# Mutating a nanobody against a DUF1874 domain-containing protein

The nanobody covered a mixed surface on its target, a DUF1874 domain-containing protein: one face of a helix, the neighbouring strands, and both ends of the chain. The structures and outcomes here were computed rather than measured, so every effect on binding is a prediction.

Target sequence: MSTLYLLNSPVLSDYGQWRFEGPLSTEQARELASQGFVSAIGHDAAAAFMSELLDQAVPVNRTRIQMQAGDSALVLRLNARLPEGRVLDASEMREFPFELGLLTRTA

Starting nanobody: EVQLVESGGGLVQTGDSLRLSCAASGSDLKNYSAAWFRQAPGKQRELVARVWPKGITVYADFAKVRFTISRDTAKQTVYLQMSSLRPEDTAVYYCAVFRNQEEYWGQGTQVTVSS

Here is the predicted structure of the unmutated complex.
Amino acid sequence: MSTLYLLNSPVLSDYGQWRFEGPLSTEQARELASQGFVSAIGHDAAAAFMSELLDQAVPVNRTRIQMQAGDSALVLRLNARLPEGRVLDASEMREFPFELGLLTRTA
Amino acid sequence: EVQLVESGGGLVQTGDSLRLSCAASGSDLKNYSAAWFRQAPGKQRELVARVWPKGITVYADFAKVRFTISRDTAKQTVYLQMSSLRPEDTAVYYCAVFRNQEEYWGQGTQVTVSS
């Protein structure tokens, strides 16, 4: 029932009560992920970058998720706008400003 | 494998404080996250607060100011300190712990807040 997801955007899967908190340090993100996670990251470069940040394998998984009360998501956010249509590779993402956030559905 | 027993619930008046305790046995809690949930009659269960092994916490909006989750791994106990209680806090409060796909739940303790 209480699952940690990995996302590359702060998507709300349903109406409800939600909290979005952060930014998290890399150490905090690694601590959360050490408890297990389900990837919902749909981009190869984002998954590769998250694998480096978390020091463990993060697969690509292009699926819609439904978070329930008690579920959280570790969210990779890019802090700058990209030119339209631009997709970053992992090395470019490493140099791009980013933050990690914690999205929790409480109800 | 992990057994959880809540205590500290009861009948209190609006404005009172209570501390709920959740004693764990069977396995060391140091690698589990711990949470309190609550469920009022006719409502769905909702998260009150969760704490991860190294202290990251999340609180529901209603709890963020008035409630504090904490844990004492030496005593294998999870706490919920509740203050400024209101009638809408009336519910059964459940302790739960999580690691990967493992989850364990207590039986719940009733908190009733009279006006």

Numbering runs sequentially along each chain and follows no antibody scheme. At the start, the binder's CDR2 laid Trp52, Pro53, Lys54 and Ile56 against the target helix, from Gln28 to Gln35. Framework residues covered the target's Gly70, Thr106 and Ala107, and binder Asp61 formed a salt bridge with target Arg19. CDR3 reached the target's N-terminus. Each candidate was made from the current lead, initially this starting design, and compared with it.

## Candidate 1: R50Q

Carrying R50Q, the binder was predicted to attach far less firmly. Arg50, in CDR2, had hydrogen-bonded to target Ser2. Glutamine can also donate hydrogen bonds, but it is shorter and uncharged, and the model found no reliable placement for this binder. The starting design remained the lead.

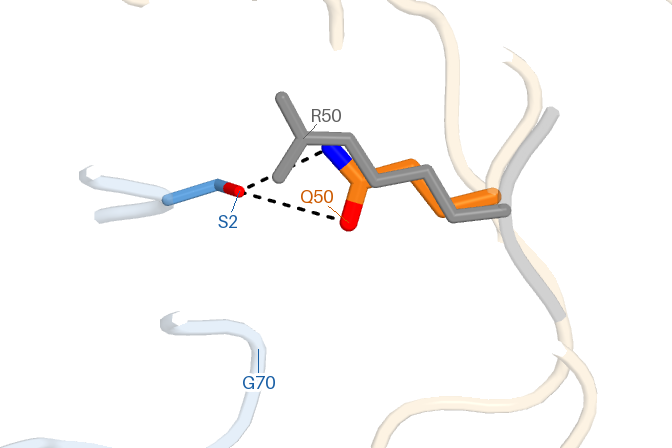
R50Q, with the old side chain in gray, the new one in orange, and target Ser2 and Gly70 in blue. Each close-up shows one of several predicted models, with close polar atoms joined by dashes; the text counts only contacts that most of the models share.

## Candidate 2: R50N

Per the model, binding after R50N moved sharply downward. Asparagine is shorter still than glutamine, and again no dependable complex emerged. The two amides together suggested that the site by target Ser2 needed arginine's reach, its charge, or both. Arg50 stayed.

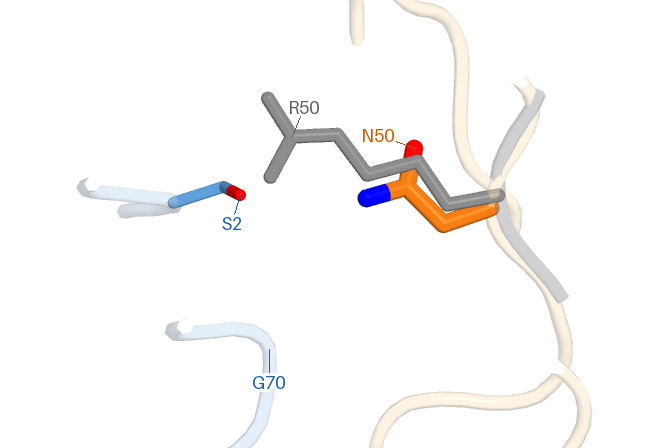
R50N beside target Ser2 and Gly70.

## Candidate 3: G55S

G55S was predicted to improve binding, and it gave the new lead. Neither glycine nor serine at this CDR2 position made a steady contact with the target, so the residue's own contacts did not explain the gain. Serine allows fewer backbone conformations and may have steadied the loop, though that was only an inference.

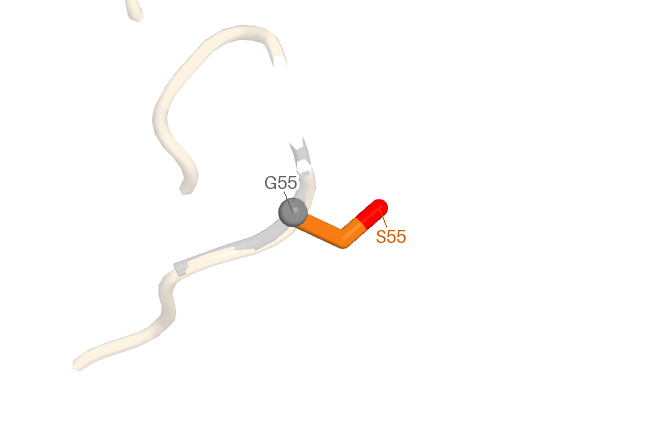
G55S, with no target residue near enough to be drawn.

## Candidate 4: N100Q

With N100Q, the binder was expected to hold on about as firmly as the current lead. Asn100, in CDR3, had made a backbone-to-backbone hydrogen bond with target Gln35 and another bond to the backbone of target Gly36. Glutamine kept only the first, which requires no particular side chain, so the second seemed to matter little. The mutation was not kept.

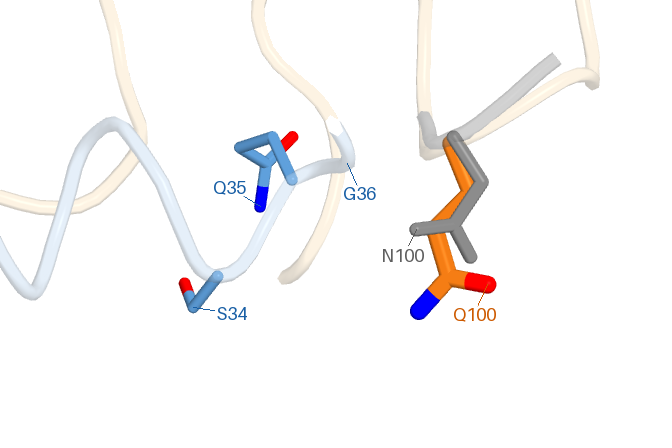
N100Q near target Ser34, Gln35 and Gly36.

## Candidate 5: N31F/Y32W/V58A

Modelled binding after N31F/Y32W/V58A fell far below that of the current lead. In CDR1, the Asn31 backbone had bonded to target Gln35 while Tyr32 grazed it; in CDR2, Val58 had rested against target Thr104. The triple mutant, bulkier by the helix and smaller over the strands, could not be placed with confidence. No single mutation could be blamed, and all three were dropped.

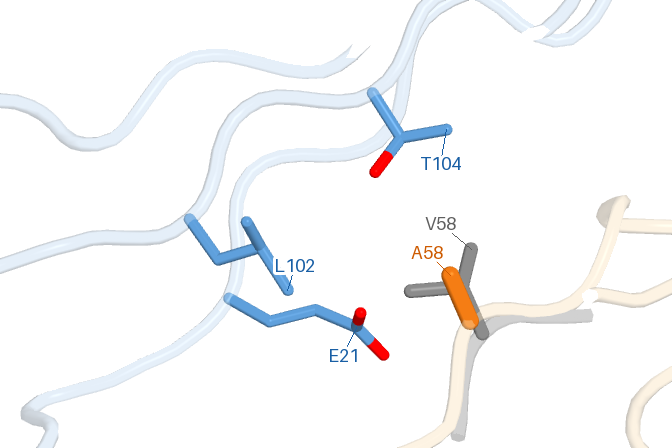
V58A with target Glu21, Leu102 and Thr104.

## Candidate 6: V58I

V58I severely impaired predicted binding and was set aside. Isoleucine lay against both Leu102 and Thr104 of the target, where the lead's valine met only Thr104. Elsewhere, however, binder Arg50 lost a hydrogen bond that it made in the current lead to the backbone of target Gly70. The extra carbon may have nudged the binder out of its seat, at a cost that the added packing did not repay.

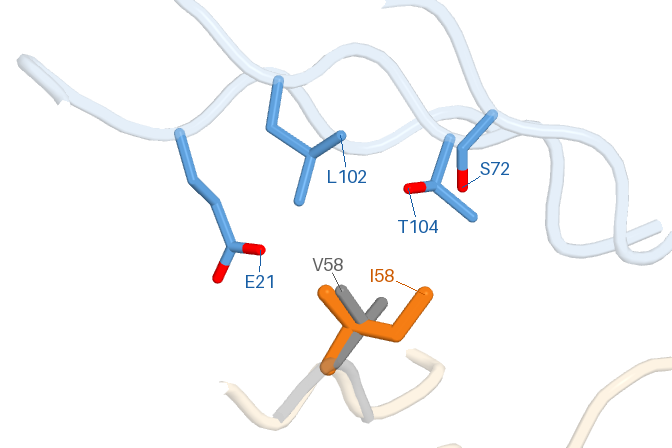
V58I among target Glu21, Ser72, Leu102 and Thr104.

## Candidate 7: Y32D

Carrying Y32D, the binder was computed to attach much more weakly. Tyr32 had only brushed target Gln35, hardly enough to explain why the mutant had no well-defined binding position. The ring may have supported CDR1, or an acid may have been unwelcome near the helix bearing target Glu31. Tyrosine was retained.

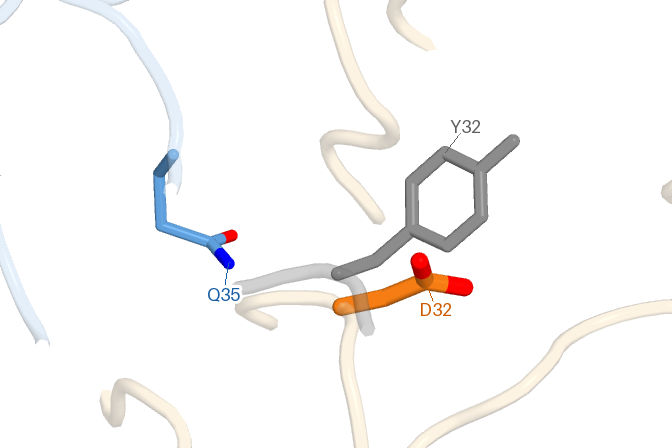
Y32D next to target Gln35.

## Candidate 8: R99D

In the model, binding after R99D dropped steeply. Arg99, in CDR3, had also made only glancing contact with target Gln35, yet aspartate left the docking uncertain. Reversing the charge could have disturbed the loop or its electrostatic fit to the target, but the contacts could not settle that. The lead was unchanged.

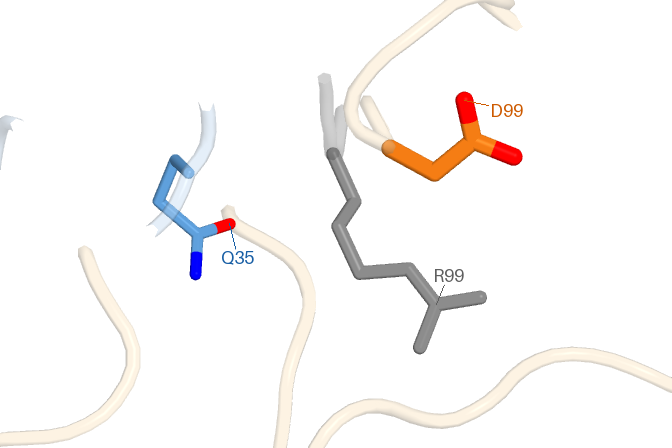
R99D next to target Gln35.

## Candidate 9: R50Q

R50Q, now made on the lead carrying Ser55, was again predicted to impair binding badly. Here Arg50 had bonded both to target Ser2 and to the backbone of target Gly70, a bridge well suited to a long side chain with several hydrogen-bond donors. Glutamine yielded no trustworthy complex and was discarded.

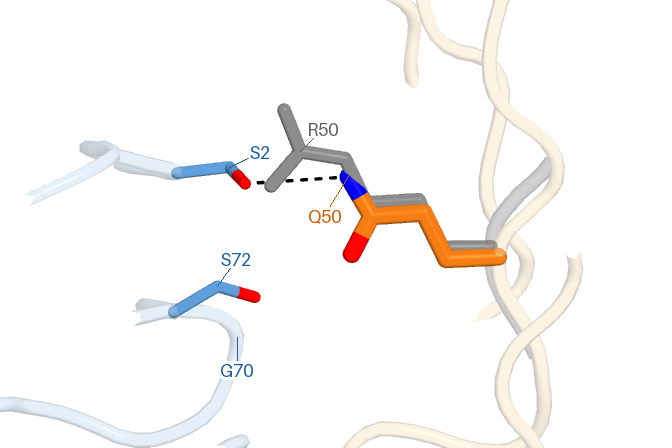
R50Q with target Ser2, Gly70 and Ser72.

## Candidate 10: E103F

With E103F, the binder was expected to grip far less firmly. Glu103, in CDR3, had lain against target Met1 and hydrogen-bonded to its backbone. A phenylalanine side chain cannot make that bond, and the model no longer located the binder reliably. This end of the target appeared to prefer a polar partner, and Glu103 stayed.

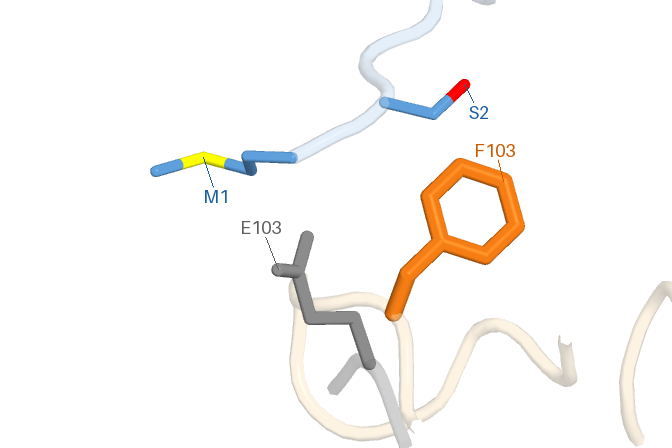
E103F beside target Met1 and Ser2.

## Candidate 11: S33N

Per the model, binding after S33N moved upward. Ser33, in CDR1, had scarcely reached target Gln35, whereas Asn33 hydrogen-bonded to it through both backbone and side chain. An amide can donate and accept hydrogen bonds, and the added length probably brought it within range of the glutamine. The current lead now carried S33N/G55S.

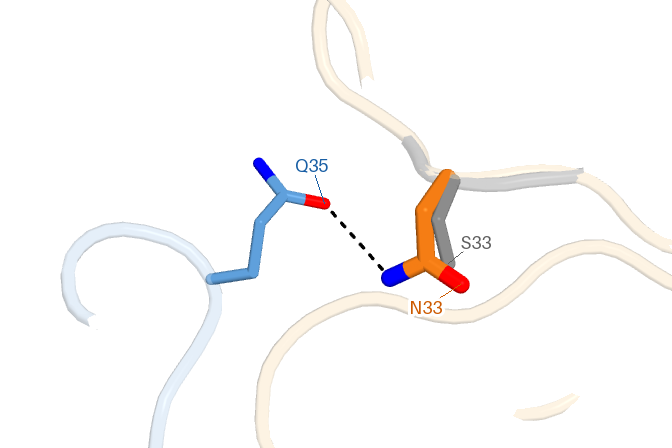
S33N next to target Gln35.

## Candidate 12: N31L

N31L made little difference to predicted binding. Binder residue 31 bonded to target Gln35 through its backbone, and leucine preserved that bond. This probably explained why a hydrophobic side chain could stand in for a polar one of similar size. The lead kept Asn31.

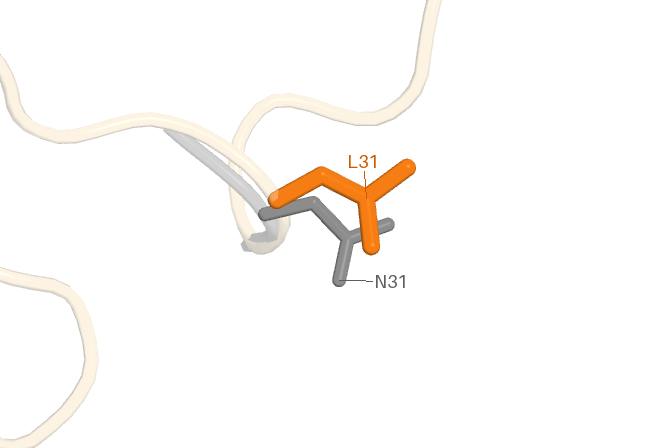
N31L, with no target residue close enough to appear.

## Candidate 13: I56K

Carrying I56K, the binder was predicted to attach far less firmly. Ile56 had nestled against Gln28, Glu31 and Leu32 of the target helix. Lysine might in principle have paired with that glutamate, but no convincing complex formed. The likely cost was putting a charge where a branched hydrocarbon had covered target Leu32. Isoleucine was retained.

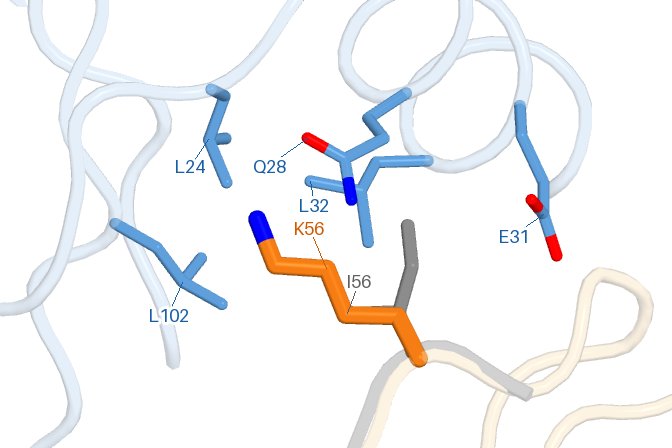
I56K laid onto the earlier design's pose, with target Leu24, Gln28, Glu31, Leu32 and Leu102.

## Candidate 14: N33G/I56P/F98N

Computed binding after N33G/I56P/F98N fell sharply, and the binder's position became uncertain. The mutations removed the amide bonded to target Gln35, replaced the isoleucine on the helix with a backbone-constraining proline, and took away the CDR3 ring resting on target Ser2. Their effects could not be separated, and the candidate was dropped.

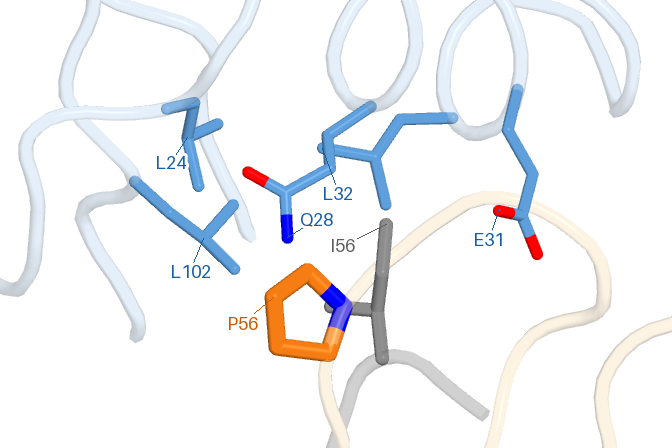
I56P laid onto the earlier design's pose, with target Leu24, Gln28, Glu31, Leu32 and Leu102.

## Candidate 15: Y32W/N33I/P53R

Y32W/N33I/P53R greatly impaired modelled binding. All three original residues had met target Gln35: Tyr32 lightly, Asn33 through hydrogen bonds, and Pro53 by packing. Added bulk, a lost amide or a looser CDR2 could each have contributed, but the model offered no secure arrangement to inspect. The current lead stood.

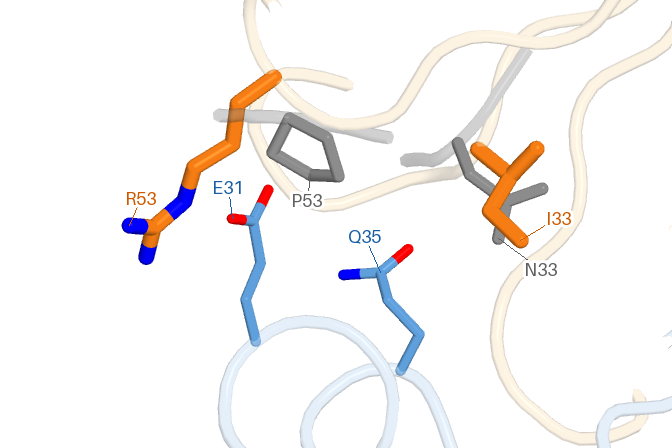
P53R and N33I laid onto the earlier design's pose, with target Glu31 and Gln35.

## Candidate 16: S55G/F98N/Q101R

With S55G/F98N/Q101R, the binder was predicted to attach more firmly, and this candidate became the lead. Where Phe98 had simply leaned on target Ser2, Asn98 hydrogen-bonded to its backbone. Arg101, also in CDR3, lay against target Met1 and Val38, whereas Gln101 had found no steady partner. Binder Glu103 gained packing against target Ser2 and bonds to its backbone and side chain.

Restoring Gly55 gave up a faint contact with target Glu31. Binder Ile56 also lost touch with that glutamate, and binder Asn100 lost its bond to target Gly36. The richer polar network at the target's N-terminus plausibly outweighed these losses, although this candidate isolated none of the three mutations.

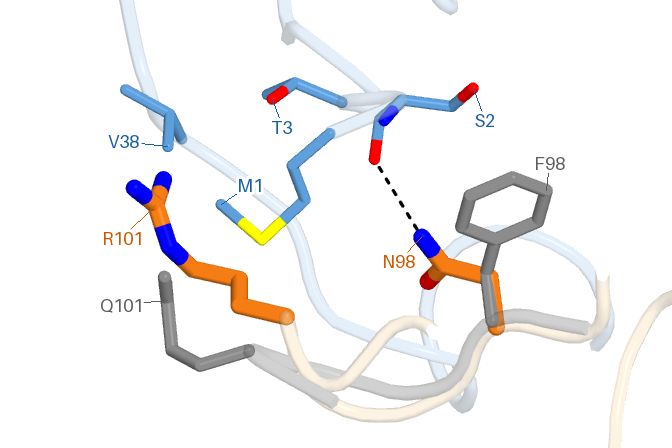
F98N and Q101R with target Met1, Ser2, Thr3 and Val38.

## Candidate 17: R50H

Per the model, binding after R50H moved downward. Histidine only skimmed target Ser2 and Gly70, both of which arginine had hydrogen-bonded. Binder Glu103 also lost its bonds to target Ser2, and binder Arg101 left target Val38. Arg50 therefore seemed to help seat CDR3 as well as making its own bonds, and it was kept.

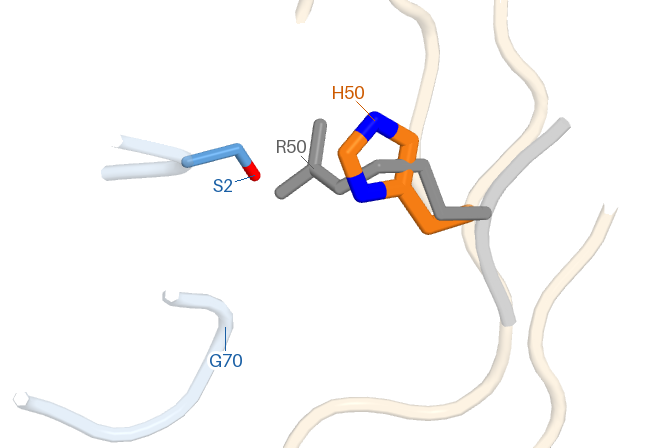
R50H beside target Ser2 and Gly70.

## Candidate 18: R101Q

R101Q left predicted binding about the same, so the lead kept Arg101. Glutamine still touched target Met1 but not Val38, suggesting that neither the Val38 contact nor the positive charge counted for much. This pointed to the other two mutations of candidate 16 as the source of its gain. The contacts made F98N the likelier contributor, but it was never tested alone.

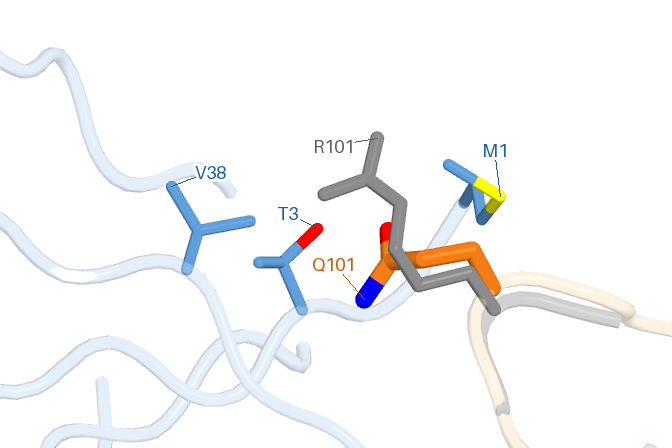
R101Q with target Met1, Thr3 and Val38.

## Candidate 19: Y32E

Carrying Y32E, the binder was expected to hold far less firmly. The tyrosine's slight contact with target Gln35 disappeared, glutamate found no steady partner, and the binder docked differently. As with aspartate, loss of the ring or arrival of a negative charge may have unsettled CDR1. The mutation was not adopted.

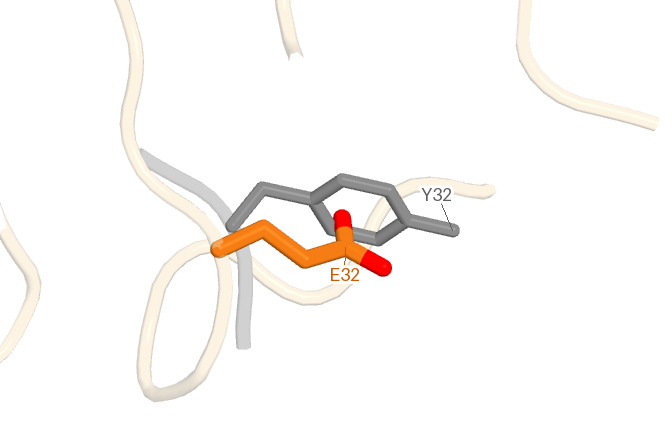
Y32E, with the old binder laid onto the new pose and no target residue near enough to be drawn.

## The final design

The best design was candidate 16, predicted to bind far better than the start. It differed from the start by S33N/F98N/Q101R, position 55 having returned to glycine.

Final nanobody: EVQLVESGGGLVQTGDSLRLSCAASGSDLKNYNAAWFRQAPGKQRELVARVWPKGITVYADFAKVRFTISRDTAKQTVYLQMSSLRPEDTAVYYCAVNRNREEYWGQGTQVTVSS

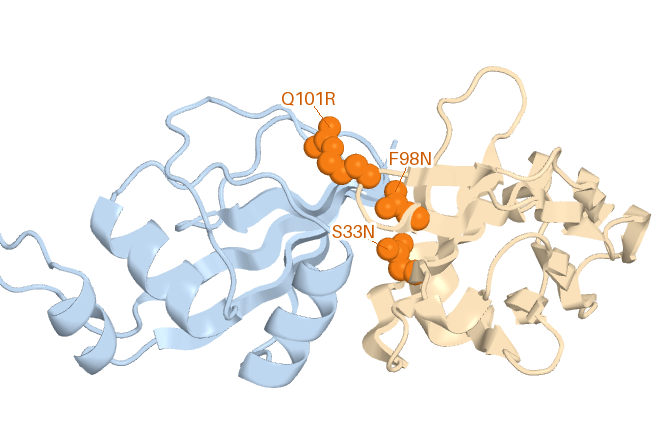
The whole final complex, with the target in pale blue, the binder in pale orange, and side chains that differ from the start as orange spheres.

## What this target wants from a binder

At the target's N-terminus, the predictions favored a polar network from binder Arg50, Asn98 and Glu103, all bonded to target Ser2. Arg50 also reached the backbone of target Gly70, and glutamine, asparagine and histidine could not replace it. Along the helix, they favored an amide at binder position 33 to pair with target Gln35, and a hydrophobic isoleucine at 56 against target Leu32. Over the strands, valine suited binder position 58 much better than the slightly larger isoleucine. Binder Trp52 and the framework residues Phe37, Leu47 and Asp61 made contacts in both the starting and final complexes, but were never varied.

Binder positions 31, 100 and 101 tolerated the single substitutions tried, the first two probably because they bonded through the backbone. The predictions argued against shortening Arg50, putting lysine at 56, or putting phenylalanine at 103. They also strongly disfavored acids in place of binder Tyr32 or Arg99, even though both residues made only light contact with the target.